Designing a nanobody against the ribosomal silencing factor RsfS

The starting design is a nanobody (VHH) of 113 residues, modelled with its three binding loops against the ribosomal silencing factor RsfS from Chloroflexota. All structures and effects described here are predictions from models, and none has been tested by experiment.

Target sequence: MLEHINNTTNNSASDAARLTLDVASEKNATDIILMDMRSVCSFTDYFVVATAESRRQMQALVDDIDDTLRKLGTKPNHIEGTTEGGWILLDYVDFIVHVFSPEERDNYQIERYWRNAPVIFKIQ

Starting nanobody: QVQLVESGGGLVQPGRSLRLSCAASGYTFNILLMAWYRQAPGKQRELVASIYGPSIIDYADSVKGRFTISRDNGKNTVYLQMNSLKPEDTAVYYCNVMGDEYWGQGTQVTVSS

The predicted pose of the binder on its target:
Amino acid sequence: MLEHINNTTNNSASDAARLTLDVASEKNATDIILMDMRSVCSFTDYFVVATAESRRQMQALVDDIDDTLRKLGTKPNHIEGTTEGGWILLDYVDFIVHVFSPEERDNYQIERYWRNAPVIFKIQ
Amino acid sequence: QVQLVESGGGLVQPGRSLRLSCAASGYTFNILLMAWYRQAPGKQRELVASIYGPSIIDYADSVKGRFTISRDNGKNTVYLQMNSLKPEDTAVYYCNVMGDEYWGQGTQVTVSS
């Protein structure tokens, strides 16, 4: 019991990525996935990918992710993109969060591009 | 059909610079990750640099501070600016779209006095 709590804080990238997935679900994002990137790329350990239906929902989700993770001591290295462009990327170094509009989700095809990466969790 | 075409290699003296480029074509979706690898004689192919999106960049320790990766998103072209070249940088350089099994022919870089 206590060991599980302590171990989750010691694997902070996985825990932060999992928390991000939960925040996205609470904000009613769709097509939410957590991918293990460690066997397929060198620049990060995890992807969190989510779809937000509107620009307002996208901005709210990004703000909530940023706020929630900062409260836990996790700051992004870089945030890039715009709600108008339909894609925002939050770079936490050890994991990357992609928030897409539905149209841009289809344009980038993250799952097809990274088809060899294990999907850890998926929420429709 | 997917094609990767590397160019810009050559023979140069130590301390000089080269700029490599790679054009990717035949992909039906937006390319997010482009990378440079190199393979020296008798060694395994190794990652040199990668760029994910416009700004998430990673370098091998042996090239940090000397090499710069960049890309032109409108043309699906990646570049590698190689400064302060050393004999140990001698290799065939390949570009790759990460997550893809296709490789180009590569471009030879030889650093020799």
């Amino acid at each position: 019991m206590l060991e599980h709590i302590n171990n989750t804080t010691n694997n902070s990238a996985s825990d932060a990525a999992r928390l991000t997935l939960d925040v996205a679900s609470e904000k009613n994002a769709t097509d939410i996935i957590l991918m293990d990137m460690r066997s397929v790329c060198s620049f990060t350990d995890y992807f969190v990918v989510a779809t937000a239906e509107s620009r307002r929902q996208m901005q709210a989700l990004v703000d909530d992710i940023d706020d929630t993770l900062r409260k836990l001591g996790t700051k992004p290295n870089h945030i890039e993109g715009t709600t108008e462009g339909g894609w925002i990327l939050l770079d936490y170094v050890d994991f990357i969060v992609h928030v897409f509009s539905p149209e841009e989700r289809d344009n980038y095809q993250i799952e097809r591009y990274w088809r060899n990466a294990p999907v850890i969790f998926k929420i429709q | 059909q997917v094609q990767l075409v590397e160019s810009g290699g050559g023979l140069v003296q130590p301390g000089r610079s080269l700029r490599l480029s790679c054009a990717a074509s035949g992909y039906t979706f937006n390319i997010l990750l482009m990378a440079w690898y190199r393979q020296a004689p008798g060694k395994q192919r190794e990652l040199v640099a990668s760029i994910y999106g416009p700004s998430i960049i990673d370098y091998a320790d042996s090239v940090k501070g000397r090499f710069t990766i960049s890309r032109d998103n409108g043309k699906n072209t990646v570049y590698l600016q190689m400064n302060s070249l050393k004999p140990e940088d001698t290799a065939v350089y390949y570009c790759n779209v990460m997550g893809d099994e296709y490789w180009g022919q590569g471009t030879q870089v030889t650093v020799s006095s």

Numbering is sequential along each chain and follows no antibody scheme. The nanobody's CDR2 lies on the target's strands. Its Y52 sits among target F43, F47, L89, H98 and W114 and hydrogen bonds to that histidine, while binder P54, S55 and I56 cover a neighbouring patch that includes target H78, E80 and I96. In CDR1, F29, N30, L32 and L33 rest on aromatic target residues, among them W87, Y108 and Y113. CDR3 places M98 against target W114. Each variant is made from, and compared with, the best design so far, called the baseline.

The first variant combines F29Y and M98F, and predicted affinity is essentially unchanged. The tyrosine lies on target Y113 just as the phenylalanine did. Binder F98 keeps the contact with target W114 and also reaches V40, but this wider coverage brings the pair no clear advantage. The starting design remains the baseline.

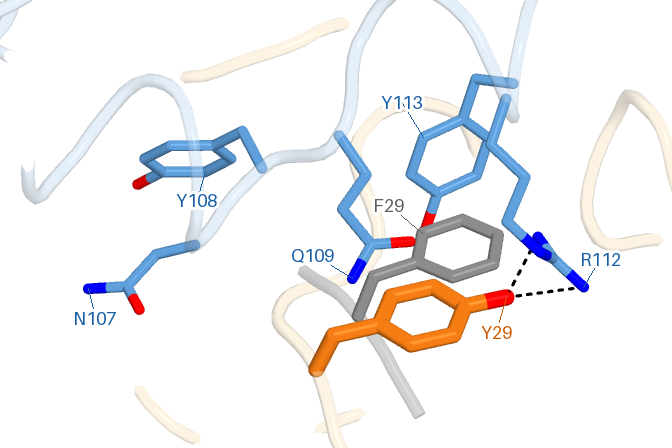
F29Y near target N107, Y108 and Y113, with the old side chain in gray, the new one in orange and target residues in blue. Throughout, dashed lines are the polar contacts of just the one model drawn; the discussion ignores those that don't recur across predictions.

Y52I with M98Y is predicted to destabilize the complex. The variant cannot be placed reliably on the target, so its contacts are unknown. A short, branched isoleucine would probably neither fill the tyrosine's site nor replace its hydrogen bond to target H98, although the CDR3 substitution may also contribute.

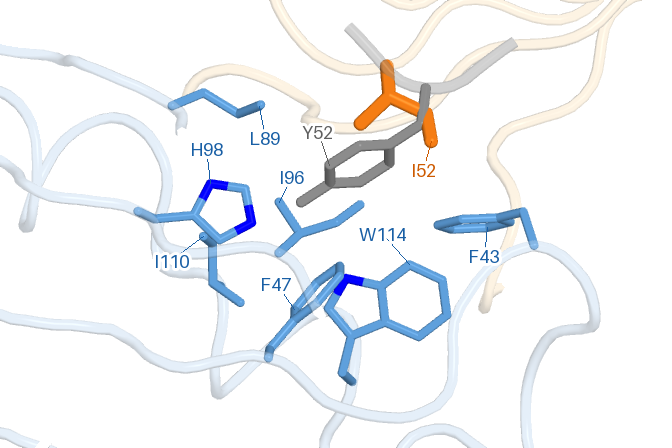
Y52I among target F43, F47, L89, H98 and W114.

Pairing Y52F with M98R gives a predicted loss, again without a dependable binding geometry. Phenylalanine keeps the ring but lacks the hydroxyl that could bond to target H98, and arginine puts a charge where methionine lay against target W114. Either could be responsible, so this does not isolate the value of the hydroxyl.

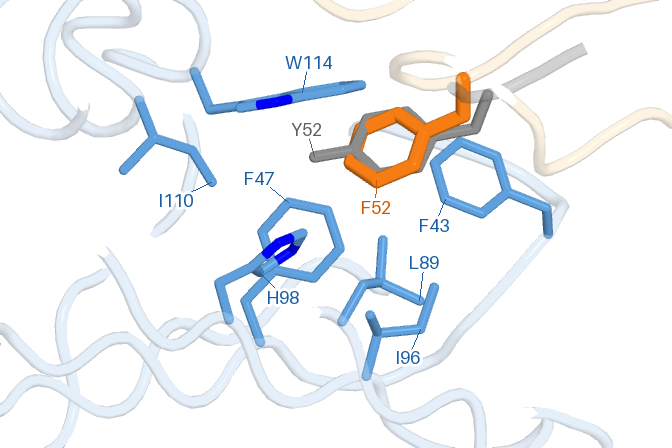
Y52F among target F43, F47, L89, H98 and W114.

With S55T, the modelled interface holds about level. Serine hydrogen bonds to target H78 and E80, whereas threonine, with its extra methyl group, simply rests against them. Elsewhere, binder F29 leaves target Y113 and binder L33 leaves target F43. The contacts do not explain why these losses cost so little, and the baseline stays as it is.

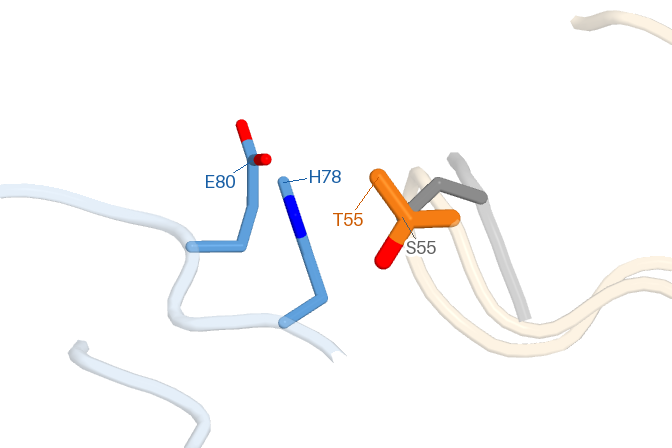
S55T beside target H78 and E80.

When L33Y and G99R are made together, predicted affinity rises. Binder Y33 keeps leucine's contacts with target F43 and W114, now setting a ring against their rings, though in this model it gives up the packing and backbone hydrogen bond to target Y113. Glycine 99 had no stable contact, but arginine lies along target V40 and hydrogen bonds to its backbone. Binder E101 also gains a salt bridge with target R115. Aromatic packing and a more engaged CDR3 are both plausible reasons, and their shares cannot be separated. Both substitutions enter the baseline.

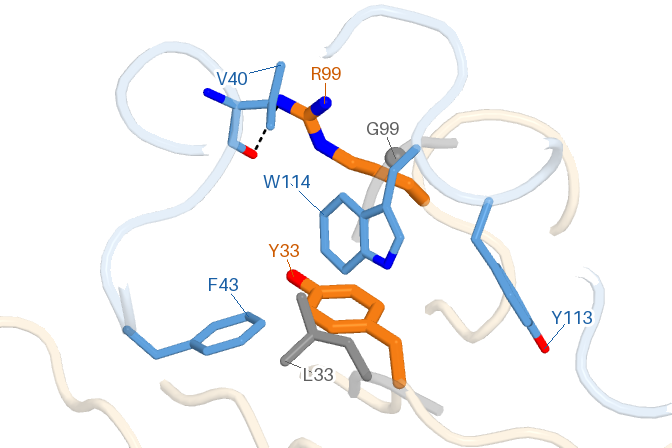
L33Y and G99R with target V40, F43, Y113 and W114.

On this new baseline, Y33I with G53A makes the modelled interface deteriorate. Isoleucine contacts target Y113 in place of F43 and W114, and the alanine only grazes target E80, W87 and L89, where glycine had no lasting contact. New contacts elsewhere, including binder L32 with target I110 and binder R99 with target Y113, do not compensate. Losing the ring at binder position 33 is a likely cause, but the loop may also need the backbone freedom of glycine.

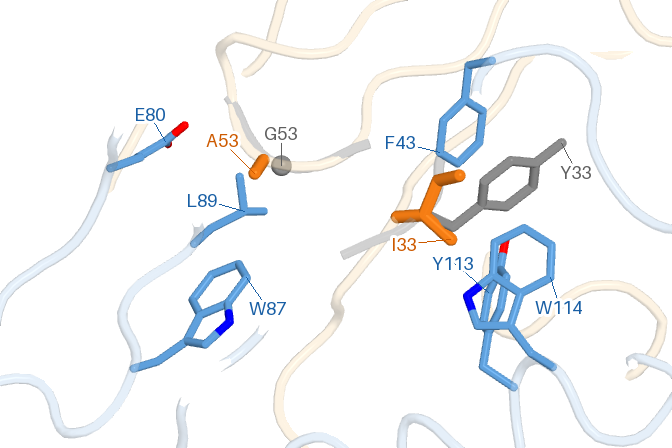
Y33I and G53A with target F43, E80, W87, L89, Y113 and W114.

S50D together with D58S is predicted to be neutral. Binder S50 only brushed target F43, and the aspartate now hydrogen bonds to target S42. At binder position 58, serine preserves the bond that aspartate makes to the same residue. This loop serine of the target seems to accept various polar partners without rewarding an additional one. Neither substitution is kept.

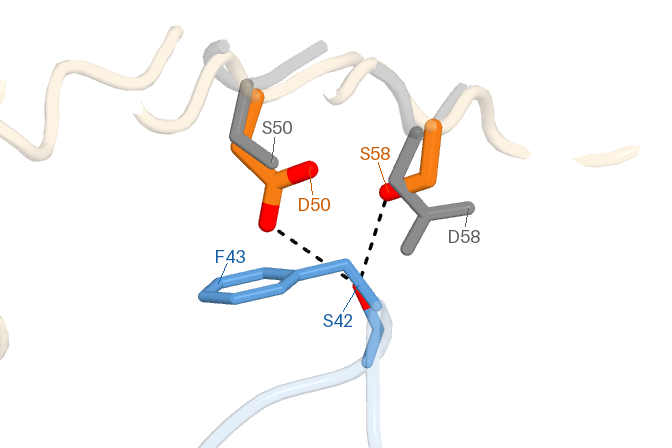
D58S and S50D beside target S42 and F43.

M98R on its own is predicted to destabilize the complex. In the current baseline, the methionine lies against target R112 and Y113. Arginine still touches that tyrosine but brings its positive charge close to target R112 and R115, which suggests repulsion. Notice how local this is: the arginine just next door, binder R99, finds a backbone partner in another target loop.

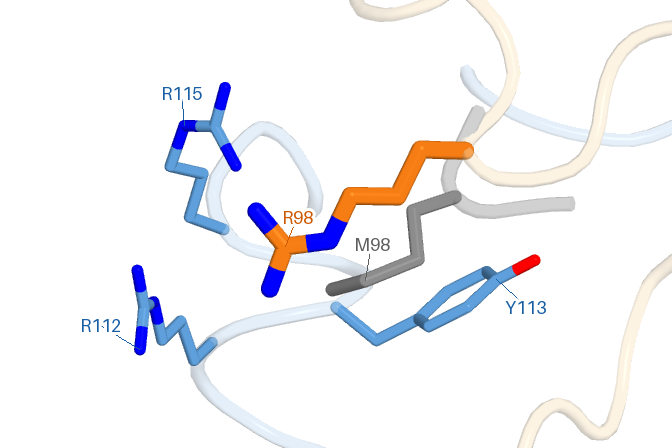
M98R near target R112, Y113 and R115.

Predicted affinity falls with L32F. Leucine fits against target W87 and Y108, while phenylalanine contacts target W87 and L89, and the nanobody shifts its position. Binder N30 loses its packing on target Y108 and its main-chain hydrogen bond with target N107, and binder Y33 comes away from target F43. New contacts form, such as a hydrogen bond from binder Y37 to target Y113, but the larger ring apparently fits only at the expense of its neighbours.

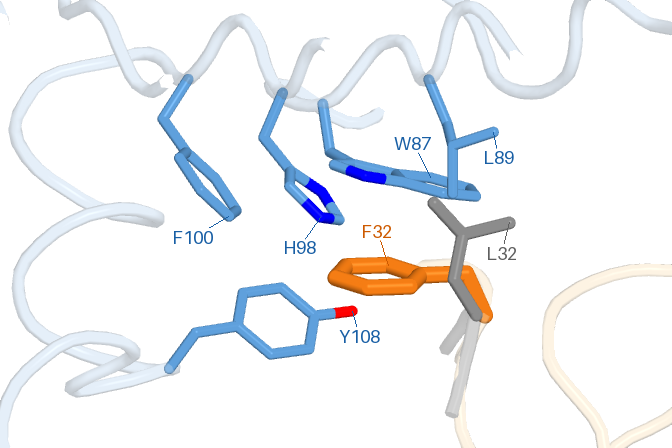
L32F, with the old binder overlaid on the new pose, near target W87, L89 and Y108.

D58E leaves predicted affinity about where it was. Glutamate retains the hydrogen bond to target S42, and its longer chain adds packing against target S42 and F43. As with serine at this position, the bond survives a change of length with no evident benefit. The baseline keeps aspartate.

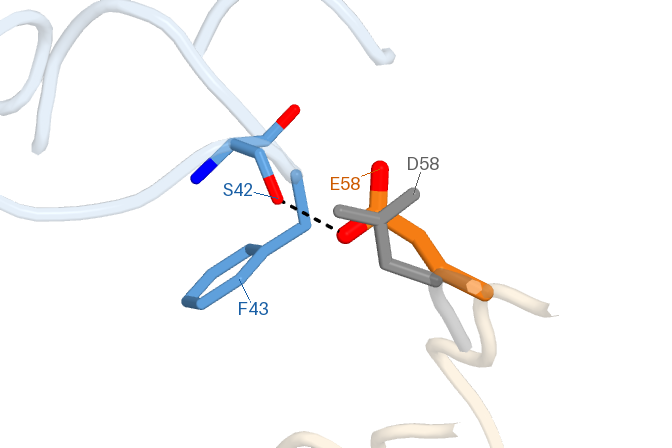
D58E beside target S42 and F43.

Y33F brings neither a predicted gain nor a loss. Phenylalanine stays on target F43 and W114 and adds packing and a backbone hydrogen bond to target Y113, while binder Y52 picks up target I96. Since only the hydroxyl has been removed, that group appears dispensable at binder position 33. Tyrosine remains in the baseline.

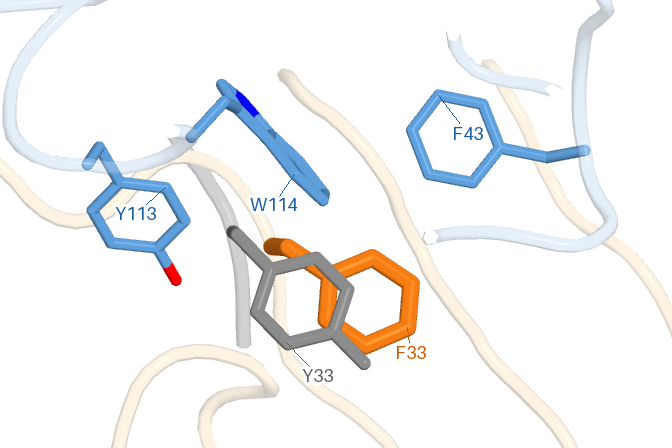
Y33F against target F43, Y113 and W114.

I56Y produces a large predicted loss. Isoleucine nestles against target F43, L89, D91 and I96, a mostly hydrophobic patch formed largely by strands. With tyrosine, no trustworthy arrangement of the complex emerges, so there are no new contacts to inspect. A reasonable inference is that the long, rigid ring does not fit a space suited to a compact aliphatic side chain.

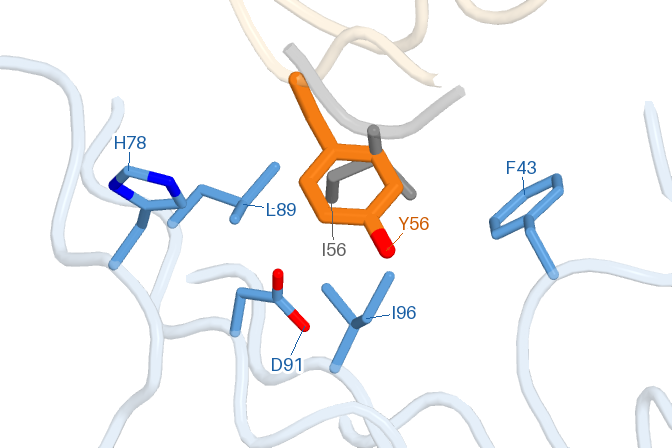
I56Y among target F43, H78, L89, D91 and I96.

With L32P and M98G, the modelled interface deteriorates. Proline contacts target I110 and Y113 instead of W87 and Y108. Glycine, having no side chain, leaves target R112 and hardly meets Y113, and binder R99 loses its hydrogen bond to the backbone of target V40. Both substitutions alter backbone flexibility as well as packing, so either may unsettle its loop.

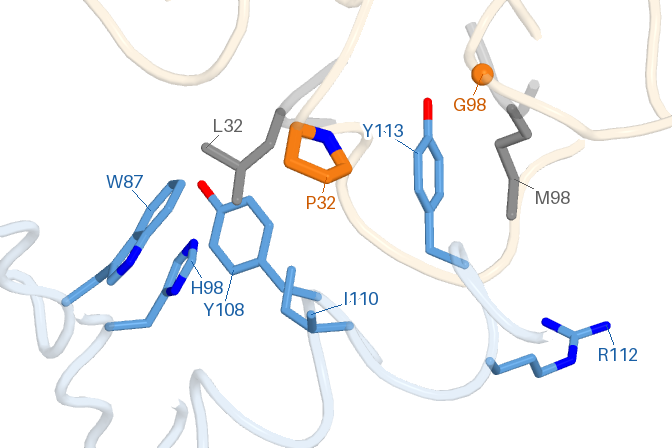
L32P and M98G with target W87, Y108, I110, R112 and Y113.

The variant carrying F29I and G53D is predicted to destabilize the complex. In the baseline, binder F29 lightly touches target N107, Q109 and Y113, and isoleucine makes no persistent contact. The aspartate skims target W87 and L89, a hydrophobic setting that probably offers its charge little. Binder N30 also loses its main-chain bond with target N107, and binder R99 its packing on target V40. Both replacements of binder G53 thus accompany a predicted loss, but neither is made alone.

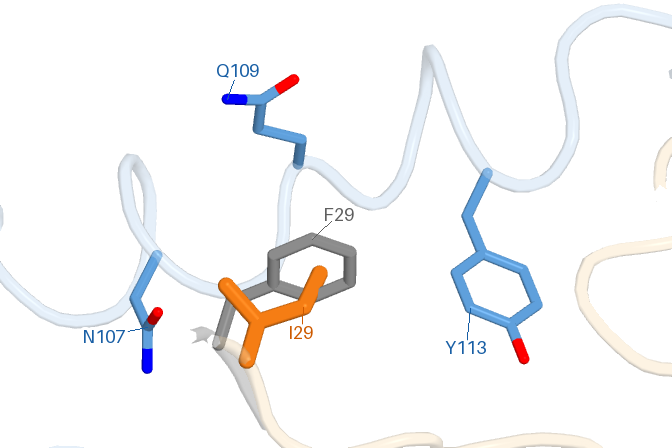
F29I near target N107, Q109 and Y113.

P54S gives a large predicted gain. Proline merely rests on target E80, whereas serine hydrogen bonds to it through both backbone and side chain. Proline has no amide hydrogen to donate, so replacing it with serine supplies an NH as well as a hydroxyl, both good partners for a carboxylate. This likely explains the result, even though binder S55 gives up its own bond to target E80. Binder Y52 also gains contact with target I96. The substitution joins the baseline.

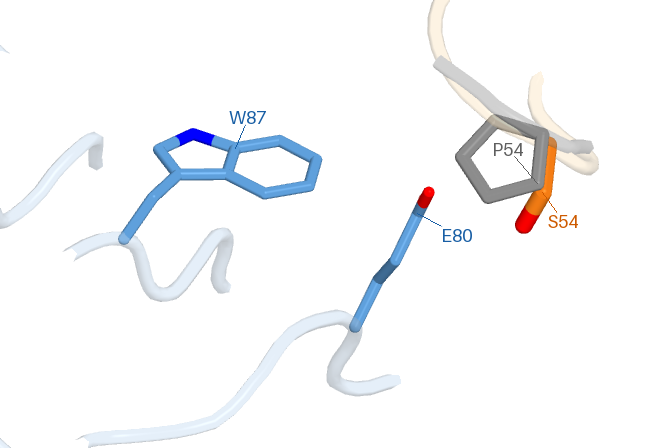
P54S beside target E80 and W87.

Predicted affinity falls sharply when Y52W is combined with S54T. Tryptophan keeps the hydrogen bond to target H98 and the aromatic neighbours, but trades target L89 and I96 for I110. Threonine preserves serine's bonds to target E80 and adds packing there. Binder E101 and Y102 even gain polar contacts with target R112. The contacts do not account for so large a loss, though the extra bulk at either position may fit poorly. Neither substitution is kept.

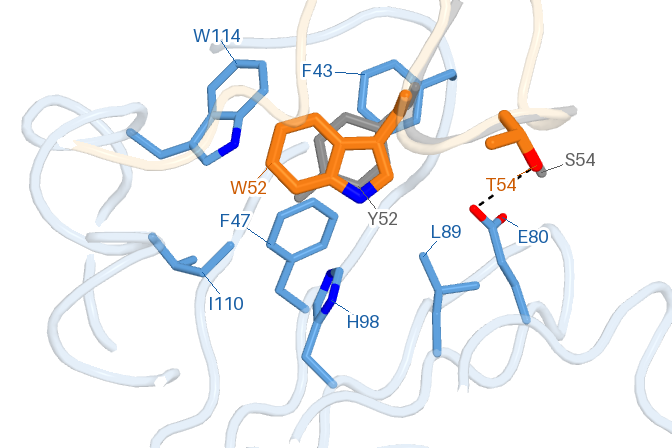
Y52W and S54T with target F43, F47, E80, L89, H98, I110 and W114.

The best design overall carries L33Y, P54S and G99R. Its predicted affinity is far above that of the start, and its interface is modelled with moderate confidence. In this model, binder Y33 does pack against target Y113 and makes a backbone hydrogen bond to it, as does binder V97, while binder D100 bonds to target N116.

Final nanobody: QVQLVESGGGLVQPGRSLRLSCAASGYTFNILYMAWYRQAPGKQRELVASIYGSSIIDYADSVKGRFTISRDNGKNTVYLQMNSLKPEDTAVYYCNVMRDEYWGQGTQVTVSS

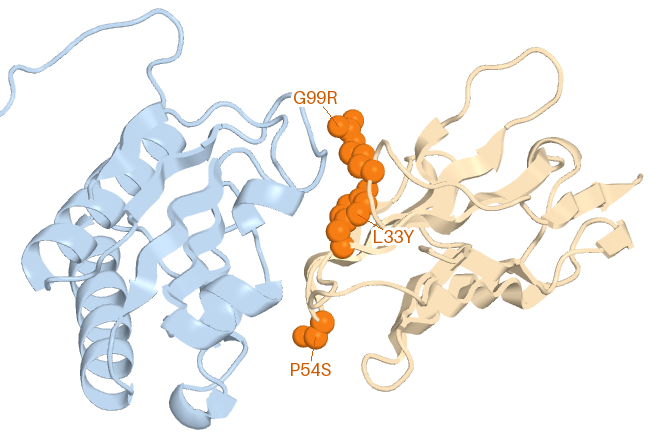
The whole final complex, with the target in pale blue, the binder in pale orange and the side chains that differ from the start as orange spheres.

Against RsfS, the predictions favor a closely fitted hydrophobic centre with well-placed hydrogen bond donors around it. The clearest preference is for serine over proline at binder position 54, facing target E80. They also favor an aromatic ring, tyrosine or phenylalanine, at binder position 33 against target F43 and W114, together with arginine at 99 reaching the backbone of target V40, although these two gain only as a pair. Binder Y52 and G53 are best retained, on evidence from combined substitutions, and the aliphatic binder residues L32 and I56 suit their hydrophobic patches. Binder positions 50, 55 and 58 tolerate the polar alternatives tried. The models argue against larger aromatic rings at binder positions 32 and 56, against enlarging 52 and 54 together, and against a positive charge at binder position 98, next to target R112 and R115.